The target was the UPF0102 family protein DCZ12_08750 from a gammaproteobacterium, or possibly one domain of it.

Target sequence: MLKAKTTTIGKQAEKVALHYLTQQGLTLESQNFHSRWGEIDLIMRDHNATLIFVEVRSRKKSRYGNAASSVNITKQQKLIKTALVYLQKFKSPPNTRFDVIAIDHHTGDDLNAHIQWIQNAFESQG

Starting minibinder, 78 residues: DEDRIDEIIVNILLDMFPDQSSEDRRSLRRMRRRVENEEELDKEDKEELMRILERAPSKHGRMFRLLLRLLKQSIKNQ

Backbone model:
């Protein structure tokens, strides 16, 4: 059996991201949604019913190689395809966007202390 | 794999965005029948699909830009 690459740190990062976004007023709609193309970590809704597809990233903090680094084009396309699978259940088009939660940490630091929320992360890359 | 994404795009346009012209909806329904019959959309179909997406209202611009990105990549991979 091929074991999933789920790690304790990865599961903790998703819990941290979910808690943070909930504190910002978002509501969880789905978690770990899978398609044949890939997986979306969190699917959230804001006050205006915008559907927000969230990629959670966690890594050791650095000056330039932080978790807020752009998601590569291949990964973006997989996330977009997976989001389209999710969207097929709707009869009316919701407003949508893709966000990144970047968690940069140092050894021994509280993960909550180093959260960056990058809204519309795929639009700024081109 | 890629032929399934074409079906998803056509279905989204037909089911979620009913305001296309009668001509555009007729083209989309033809494309849906092709993918339902396990036929691939040819280059001409994909170009027409891009033109339909480019006519979309700006209020749905983010969604349609994402769809255009996927479609353009599909053409490059052919």
């Amino acid at each position: 059996m091929l074991k999933a690459k789920t790690t304790t740190i990865g599961k903790q990062a998703e819990k941290v991201a979910l808690h943070y976004l909930t504190q910002q007023g978002l509501t969880l709609e789905s978690q770990n949604f899978h398609s044949r193309w890939g997986e979306i970590d969190l699917i959230m809704r804001d006050h205006n019913a915008t559907l927000i597809f969230v990629e959670v990233r966690s890594r050791k903090k650095s000056r330039y190689g932080n978790a807020a680094s752009s998601v590569n084009i291949t990964k973006q396309q997989k996330l977009i395809k997976t989001a389209l699978v999710y969207l097929q259940k709707f009869k009316s088009p919701p407003n949508t966007r893709f966000d990144v939660i970047a968690i940069d940490h140092h050894t021994g630091d509280d993960l909550n202390a180093h959260i960056q929320w990058i809204q519309n992360a795929f639009e700024s890359q081109g | 794999d890629e032929d399934r994404i074409d079906e998803i795009i056509v279905n989204i346009l037909l089911d979620m965005f009913p305001d296309q012209s009668s001509e555009d909806r007729r083209s989309l329904r033809r494309m849906r029948r092709r993918v339902e019959n396990e036929e691939e959309l040819d280059k001409e179909d994909k170009e027409e699909l891009m033109r339909i997406l480019e006519r979309a209202p700006s209020k749905h611009g983010r969604m349609f830009r994402l769809l255009l990105r996927l479609l353009k990549q599909s053409i490059k991979n052919q």

The site on the target centred on a helix bearing Gln77, Ile80, Lys81, Leu84, Leu87 and Gln88. Around it lay the strand residues Thr96 to Phe98 and loops carrying Arg36, Trp37, Pro93 and Glu123. The binder met this surface mainly with its first and fourth helices. All structures and binding effects described here were computed, not measured.

## Variant 1: Arg4Ser, Ile8Lys

Computed binding went down with Arg4Ser and Ile8Lys, and the starting design remained the current lead. Binder Arg4 had sat near the like-charged target Arg36, while Ile8, in the first helix, had rested against target Leu84 and Gln88. The variant had no reliable pose, so a penalty for placing lysine beside a hydrophobic surface was only a possibility.

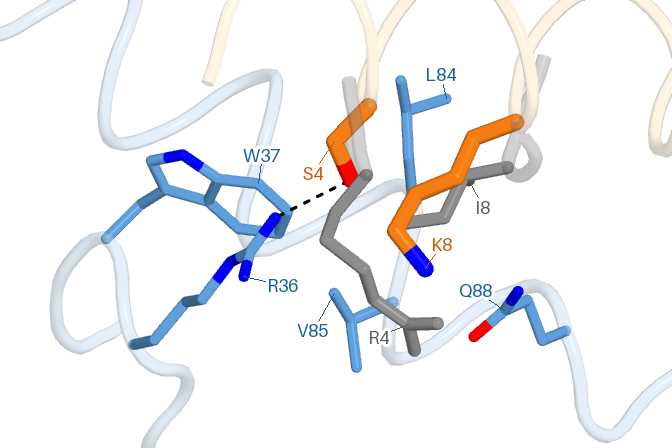
Ile8Lys and Arg4Ser near target Arg36, Trp37, Leu84 and Gln88, with old side chains gray, new ones orange and target residues blue. Dashes in these pictures mark polar contacts in a single prediction; only those that persist from model to model count as bonds in the text.

## Variant 2: Asp15Arg, Glu39Lys

Asp15Arg with Glu39Lys was predicted to be beneficial and gave the new lead. In the binder's first helix, Asp15 had only grazed target Lys91, whereas arginine hydrogen-bonded to the backbone of target Gln88 and Phe90. Its long, positive side chain suits the carbonyls exposed at a helix end. Binder position 39 made no lasting contact either way, making Arg15 the likelier contributor, though it was not tested alone.

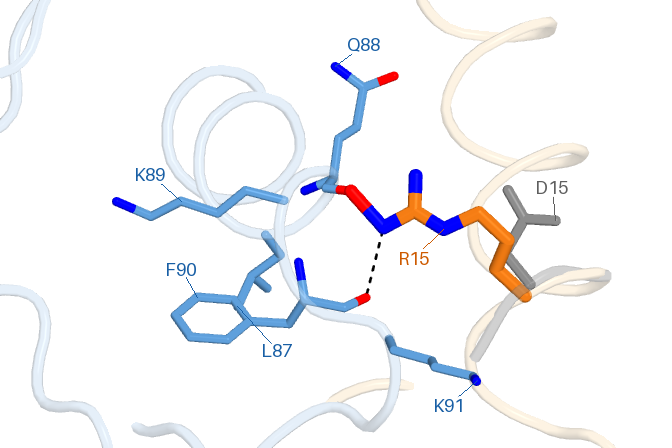
Asp15Arg beside target Gln88, Phe90 and Lys91.

## Variant 3: Glu2Met, Ile8Leu, Arg15Leu

Glu2Met, Ile8Leu and Arg15Leu ranked far below the current lead. Binder Met2 gained packing and a backbone hydrogen bond with target Trp37. However, Leu8 retained only target Leu84 from isoleucine's contacts with Trp37, Leu84 and Gln88, and Leu15 could not make arginine's hydrogen bonds. The cost could not be assigned to any single edit.

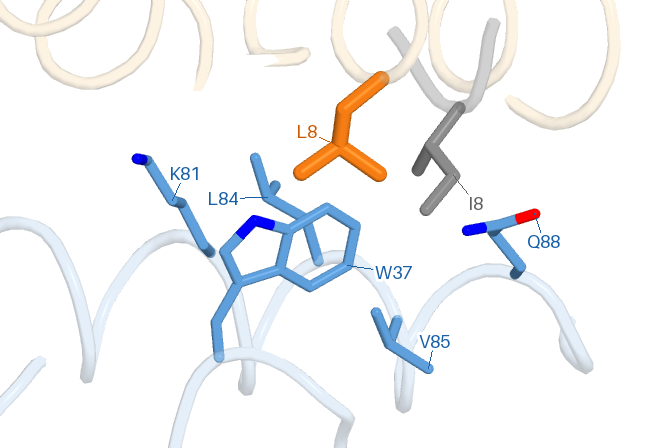
Ile8Leu among target Trp37, Leu84 and Gln88.

## Variant 4: Arg15Phe, Met16Val, Arg65Glu

The combination of Arg15Phe, Met16Val and Arg65Glu was predicted to be strongly deleterious. Binder Phe15 made no persistent contact, while Val16 still touched target Pro93, as methionine had. In the fourth helix, Arg65Glu replaced a salt bridge to target Glu123 with neighbouring negative charges, a plausible source of repulsion.

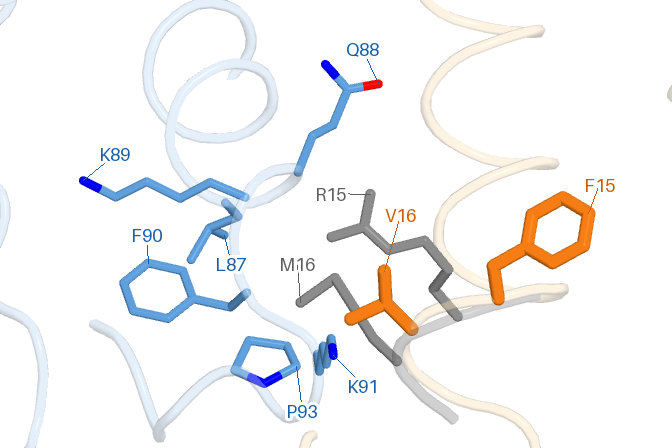
Met16Val and Arg15Phe near target Gln88, Phe90, Lys91 and Pro93.

## Variant 5: Phe17Gly, Lys59Leu, Leu70Ala

With Phe17Gly, Lys59Leu and Leu70Ala, computed binding fell sharply. Binder Phe17 had lain against target Pro93, Lys59 had brushed Asn95, and Leu70 had covered Gln77, Ile80 and Lys81. Glycine and alanine removed much nonpolar surface, which may have mattered, but the variant could not be placed with confidence.

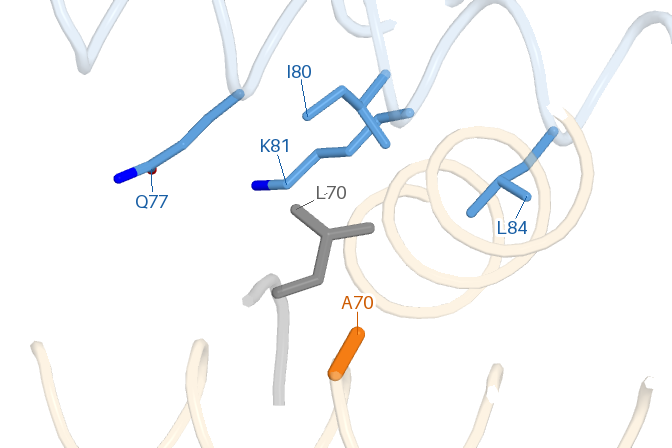
Leu70Ala near target Gln77, Ile80 and Lys81, with the variant laid onto the earlier design's pose.

## Variant 6: Leu66Phe, Leu67Phe, Leu70Lys

Leu66Phe, Leu67Phe and Leu70Lys together ranked much lower. These leucines formed a hydrophobic face on the binder's fourth helix: Leu66 met target Ile80 and Phe98, Leu67 met Leu84, and Leu70 met Gln77, Ile80 and Lys81. No dependable pose emerged, leaving crowding by the rings and a positive charge near target Lys81 as conjectures.

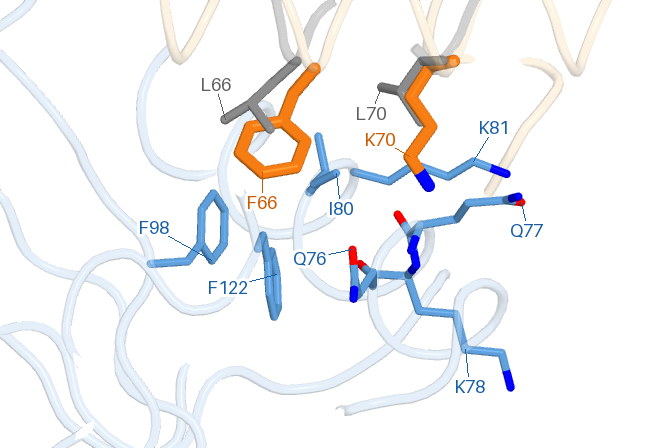
Leu70Lys and Leu66Phe near target Ile80, Lys81 and Phe98, with the variant superimposed on the earlier design's pose.

## Variant 7: Arg4Tyr, Ile12Val, Arg62His

Computed binding went up with Arg4Tyr, Ile12Val and Arg62His, and all three were carried forward. Binder Tyr4 only skimmed target Trp37 but removed a positive charge near Arg36. Val12 packed against target Leu87 and Gln88 instead of Leu84, which binder Ile9 now touched. His62 hydrogen-bonded to target Glu123, giving up arginine's salt bridge there and its bonds to Thr96 and Asn120. A better seating of the first helix may have compensated.

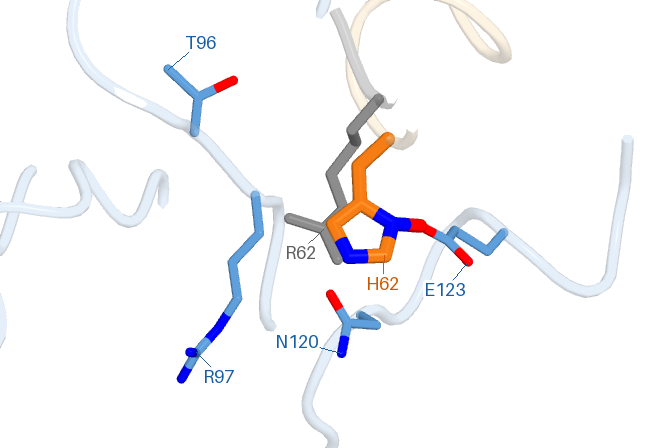
Arg62His beside target Thr96, Arg97, Asn120 and Glu123.

## Variant 8: His62Asn, Gln73Ala

His62Asn with Gln73Ala was predicted to be neutral, and the current lead stayed. Binder Asn62 kept a hydrogen bond to target Glu123 and added one to Asn120, suggesting that another compact donor could serve here. Binder position 73 made only glancing contact with target Gln77 as either residue.

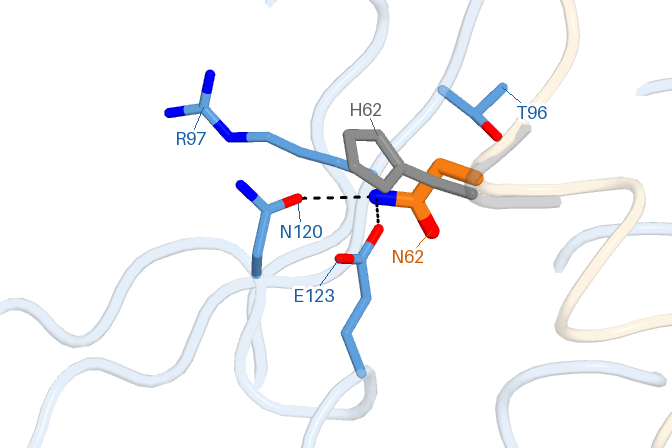
His62Asn beside target Arg97, Asn120 and Glu123.

## Variant 9: Ile5Met, Leu67Ile

The variant bearing Ile5Met and Leu67Ile ranked higher and became the current lead. Both binder positions kept their partners: target Trp37, Lys81 and Leu84 for Met5, and Leu84 for Ile67. Nearby, binder Met63 gained contact with target Leu84 and Leu70 regained Ile80, although His60 lost a hydrogen bond to Asn95. Flexible methionine and branched isoleucine may have improved the fit around target Leu84.

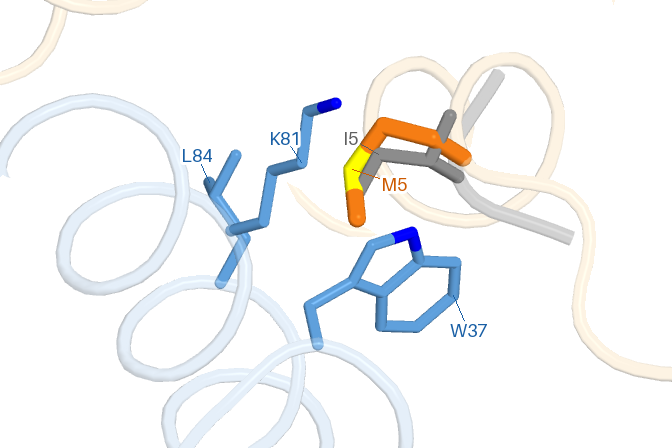
Ile5Met among target Trp37, Lys81 and Leu84.

## Variant 10: Tyr4Phe, Ile67Leu, Leu70Glu

Tyr4Phe, Ile67Leu and Leu70Glu lowered computed binding greatly. Binder position 4 remained peripheral, and the restored Leu67 still met target Leu84. Glu70 hydrogen-bonded to target Gln77 but lacked leucine's packing against Ile80 and Lys81, while binder Val12 lost Leu87 and Gln88. A carboxylate was probably a poor cover for this largely nonpolar patch.

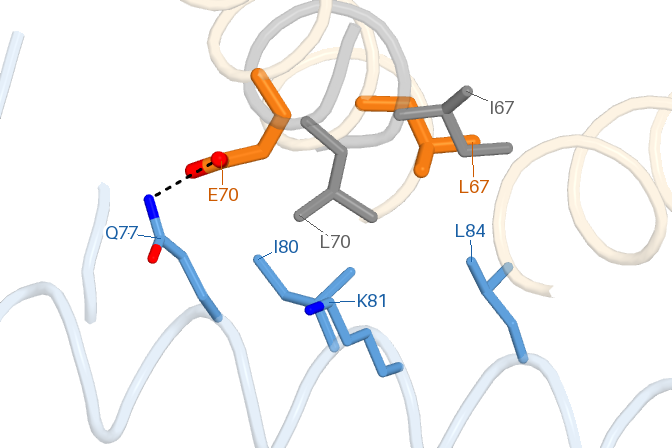
Leu70Glu and Ile67Leu near target Gln77, Ile80, Lys81 and Leu84.

## Variant 11: Met16Val, Met63Thr, Arg65His

A large drop in computed binding followed Met16Val, Met63Thr and Arg65His. Binder Val16 stayed on target Pro93, but Thr63 exchanged packing against Leu84 for a hydrogen bond to Thr96, and His65 lost the salt bridge to Glu123. Either loss could have contributed. Variant 4 had also altered binder positions 16 and 65 together, so their effects remained entangled.

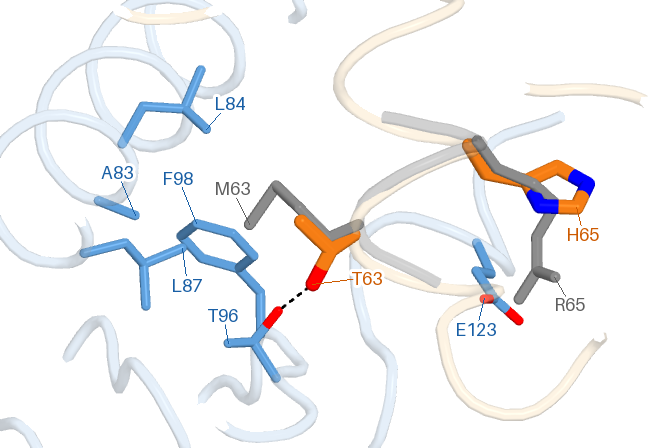
Met63Thr and Arg65His near target Leu84, Thr96 and Glu123.

## Variant 12: Ser22Pro, Glu36Arg

Ser22Pro and Glu36Arg left the ranking essentially unchanged and were not kept. Both lay in the binder's second helix and made no sustained target contact before or after, which probably explained why even a proline and a charge reversal were tolerated.

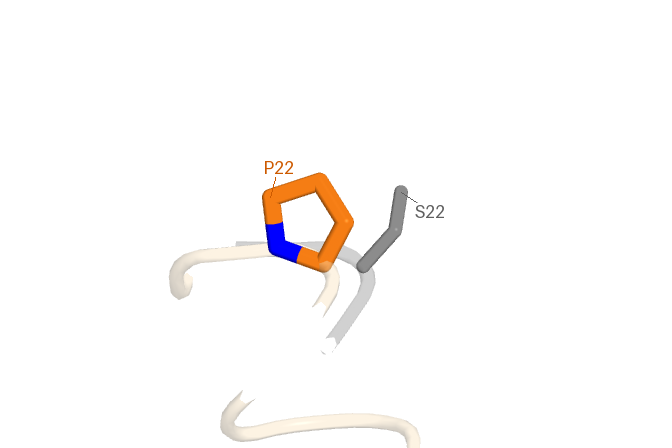
Ser22Pro, with no target residue close enough to be drawn.

## Variant 13: Tyr4Trp, Met5Trp

Tyr4Trp with Met5Trp was predicted to be highly deleterious. Binder Trp4 now packed against target Arg36 and Trp37, and Trp5 kept methionine's partners, but Val12 lost target Leu87. The contacts offered little explanation, though the bulky rings may have displaced the first helix.

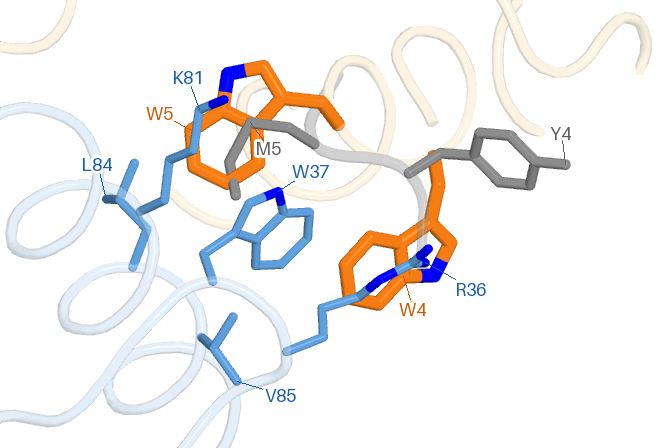
Met5Trp and Tyr4Trp near target Arg36, Trp37, Lys81 and Leu84.

## Variant 14: Tyr4Glu, Met5Ala, Lys59Tyr

Tyr4Glu, Met5Ala and Lys59Tyr ranked lower than the current lead. Binder Glu4 formed a salt bridge with target Arg36, but the short Ala5 no longer reached Leu84, and position 59 lost its backbone hydrogen bond to Asn95. Binder Val12 also left target Leu87 and Gln88. These losses apparently outweighed the new charge pair.

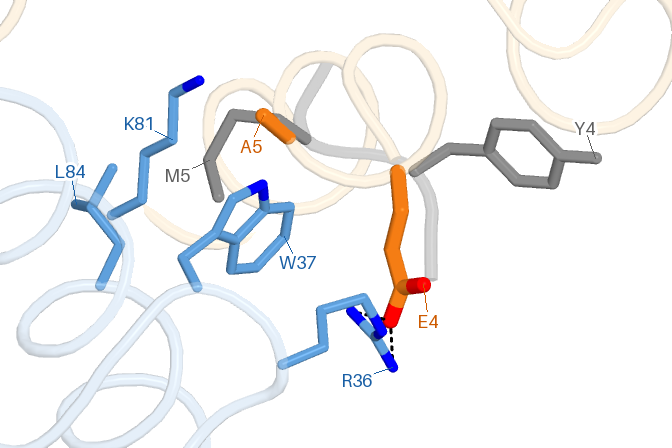
Met5Ala and Tyr4Glu near target Arg36, Trp37, Lys81 and Leu84.

## Variant 15: Arg15Lys, Leu70Met

Computed binding held about level with Arg15Lys and Leu70Met, so the current lead stayed. Binder Lys15 preserved the hydrogen bonds to the backbone of target Gln88 and Phe90, and Met70 covered Gln77, Ile80 and Lys81 as leucine had. Each edit conserved the chemistry of its position, which likely accounted for the tolerance.

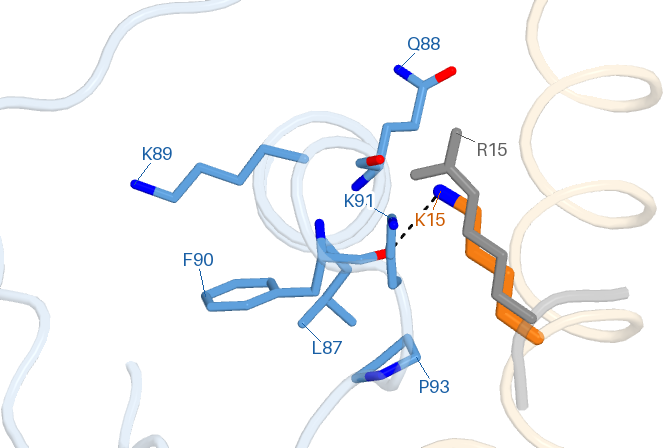
Arg15Lys beside target Gln88, Phe90, Lys91 and Pro93.

## Variant 16: Met63Tyr, Leu66Tyr

The pair Met63Tyr and Leu66Tyr ranked far lower. Binder Tyr63 hydrogen-bonded to the backbone of target Ile80 and Leu84 and extended its packing to Ala83, Leu87 and Phe98, while Tyr66 added Phe122. Yet binder Val12 lost target Leu87 and Gln88, and His62 lost Arg97. A large ring at position 63 may have made its contacts at its neighbours' expense.

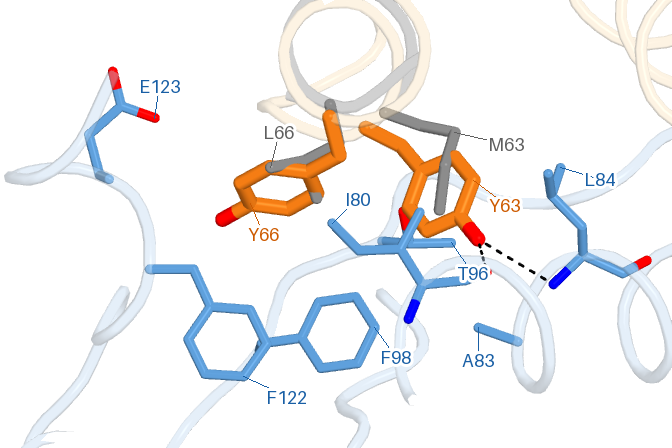
Met63Tyr and Leu66Tyr among target Ile80, Leu84, Phe98 and Phe122.

## Variant 17: Asp3Lys, Ile8Leu, Met63His

Asp3Lys, Ile8Leu and Met63His were together predicted to be markedly deleterious. Binder position 3 stayed clear of the target. Leu8 gained a backbone hydrogen bond to target Gln88, and His63 reached Leu87 and Thr96, but both left Leu84. Binder Val12 again lost its partners. Poorer coverage of target Leu84 was a plausible cause.

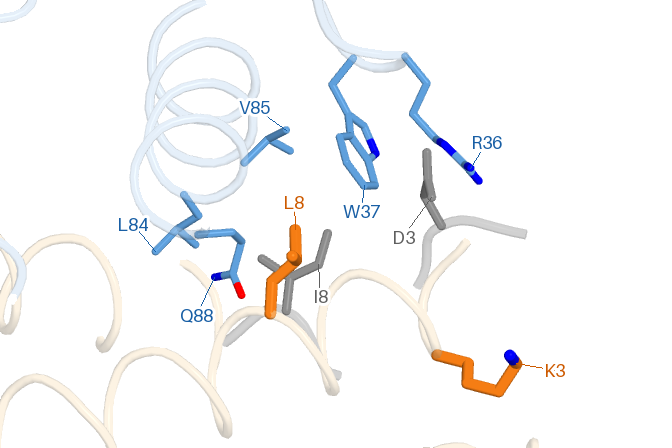
Ile8Leu and Asp3Lys near target Trp37, Leu84, Val85 and Gln88.

## Variant 18: Met5Phe, Leu66Met, Leu70Thr

Computed binding went down steeply with Met5Phe, Leu66Met and Leu70Thr. Binder Phe5 lost target Trp37, whereas Met66 kept Ile80 and Phe98 and added Phe122. Small, polar Thr70 scarcely reached target Ile80 and left Gln77 and Lys81, again suggesting that this position needed a longer nonpolar side chain.

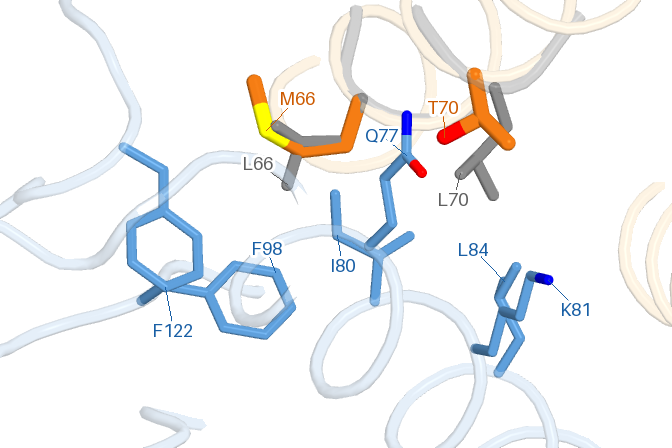
Leu66Met and Leu70Thr near target Gln77, Ile80, Lys81 and Phe98.

## Variant 19: Arg15Ser, His60Ala, Leu66Tyr

Arg15Ser, His60Ala and Leu66Tyr proved neutral in the prediction and were not adopted. Binder Ser15 retained only target Pro93, and Ala60 shed histidine's faint loop contacts. Tyr66 kept target Ile80 and Phe98, added Phe122 and hydrogen-bonded to Glu123. Either Arg15's hydrogen bonds were dispensable or Tyr66 offset their loss. The tolerance of Tyr66 also cast suspicion on Tyr63 in variant 16.

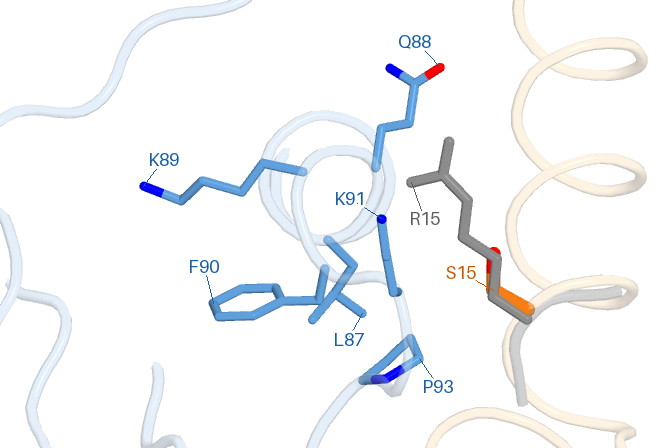
Arg15Ser beside target Gln88, Phe90, Lys91 and Pro93.

## The resulting design

Variant 9 was the best overall, ranking far above the start with a confidently predicted interface. It carried Arg4Tyr, Ile5Met, Ile12Val, Asp15Arg, Glu39Lys, Arg62His and Leu67Ile.

Final sequence: DEDYMDEIIVNVLLRMFPDQSSEDRRSLRRMRRRVENEKELDKEDKEELMRILERAPSKHGHMFRLILRLLKQSIKNQ

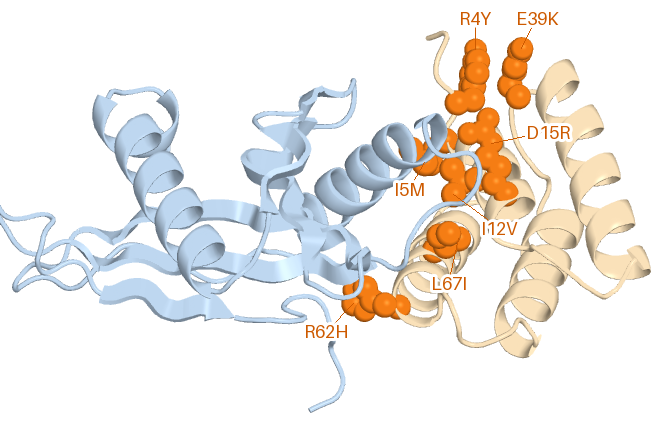
The whole final complex, with the target pale blue, the binder pale orange and side chains that differ from the start as orange spheres.

The predictions favored medium-sized nonpolar side chains against the target helix, although edits always came in groups, so each preference was an inference. Binder Met5, Ile8, Met63 and Ile67 surrounded target Leu84, and Val12 met Leu87 and Gln88. Binder position 70 suited leucine or methionine over target Ile80 and Lys81, while position 66 accepted leucine or tyrosine against Ile80 and Phe98.

At the rim, the favored binder residues were arginine or lysine at 15 for the target backbone at Gln88 and Phe90, and methionine at 16 against Pro93. Target Glu123 was served by histidine or asparagine at binder position 62 and arginine at 65.

The predictions argued against small or charged residues at binder position 70, aromatic rings or alanine at 5, polar or aromatic residues at 63, and replacing Ile8 or Arg65. New hydrogen bonds and salt bridges generally did not rescue variants that disturbed the hydrophobic packing.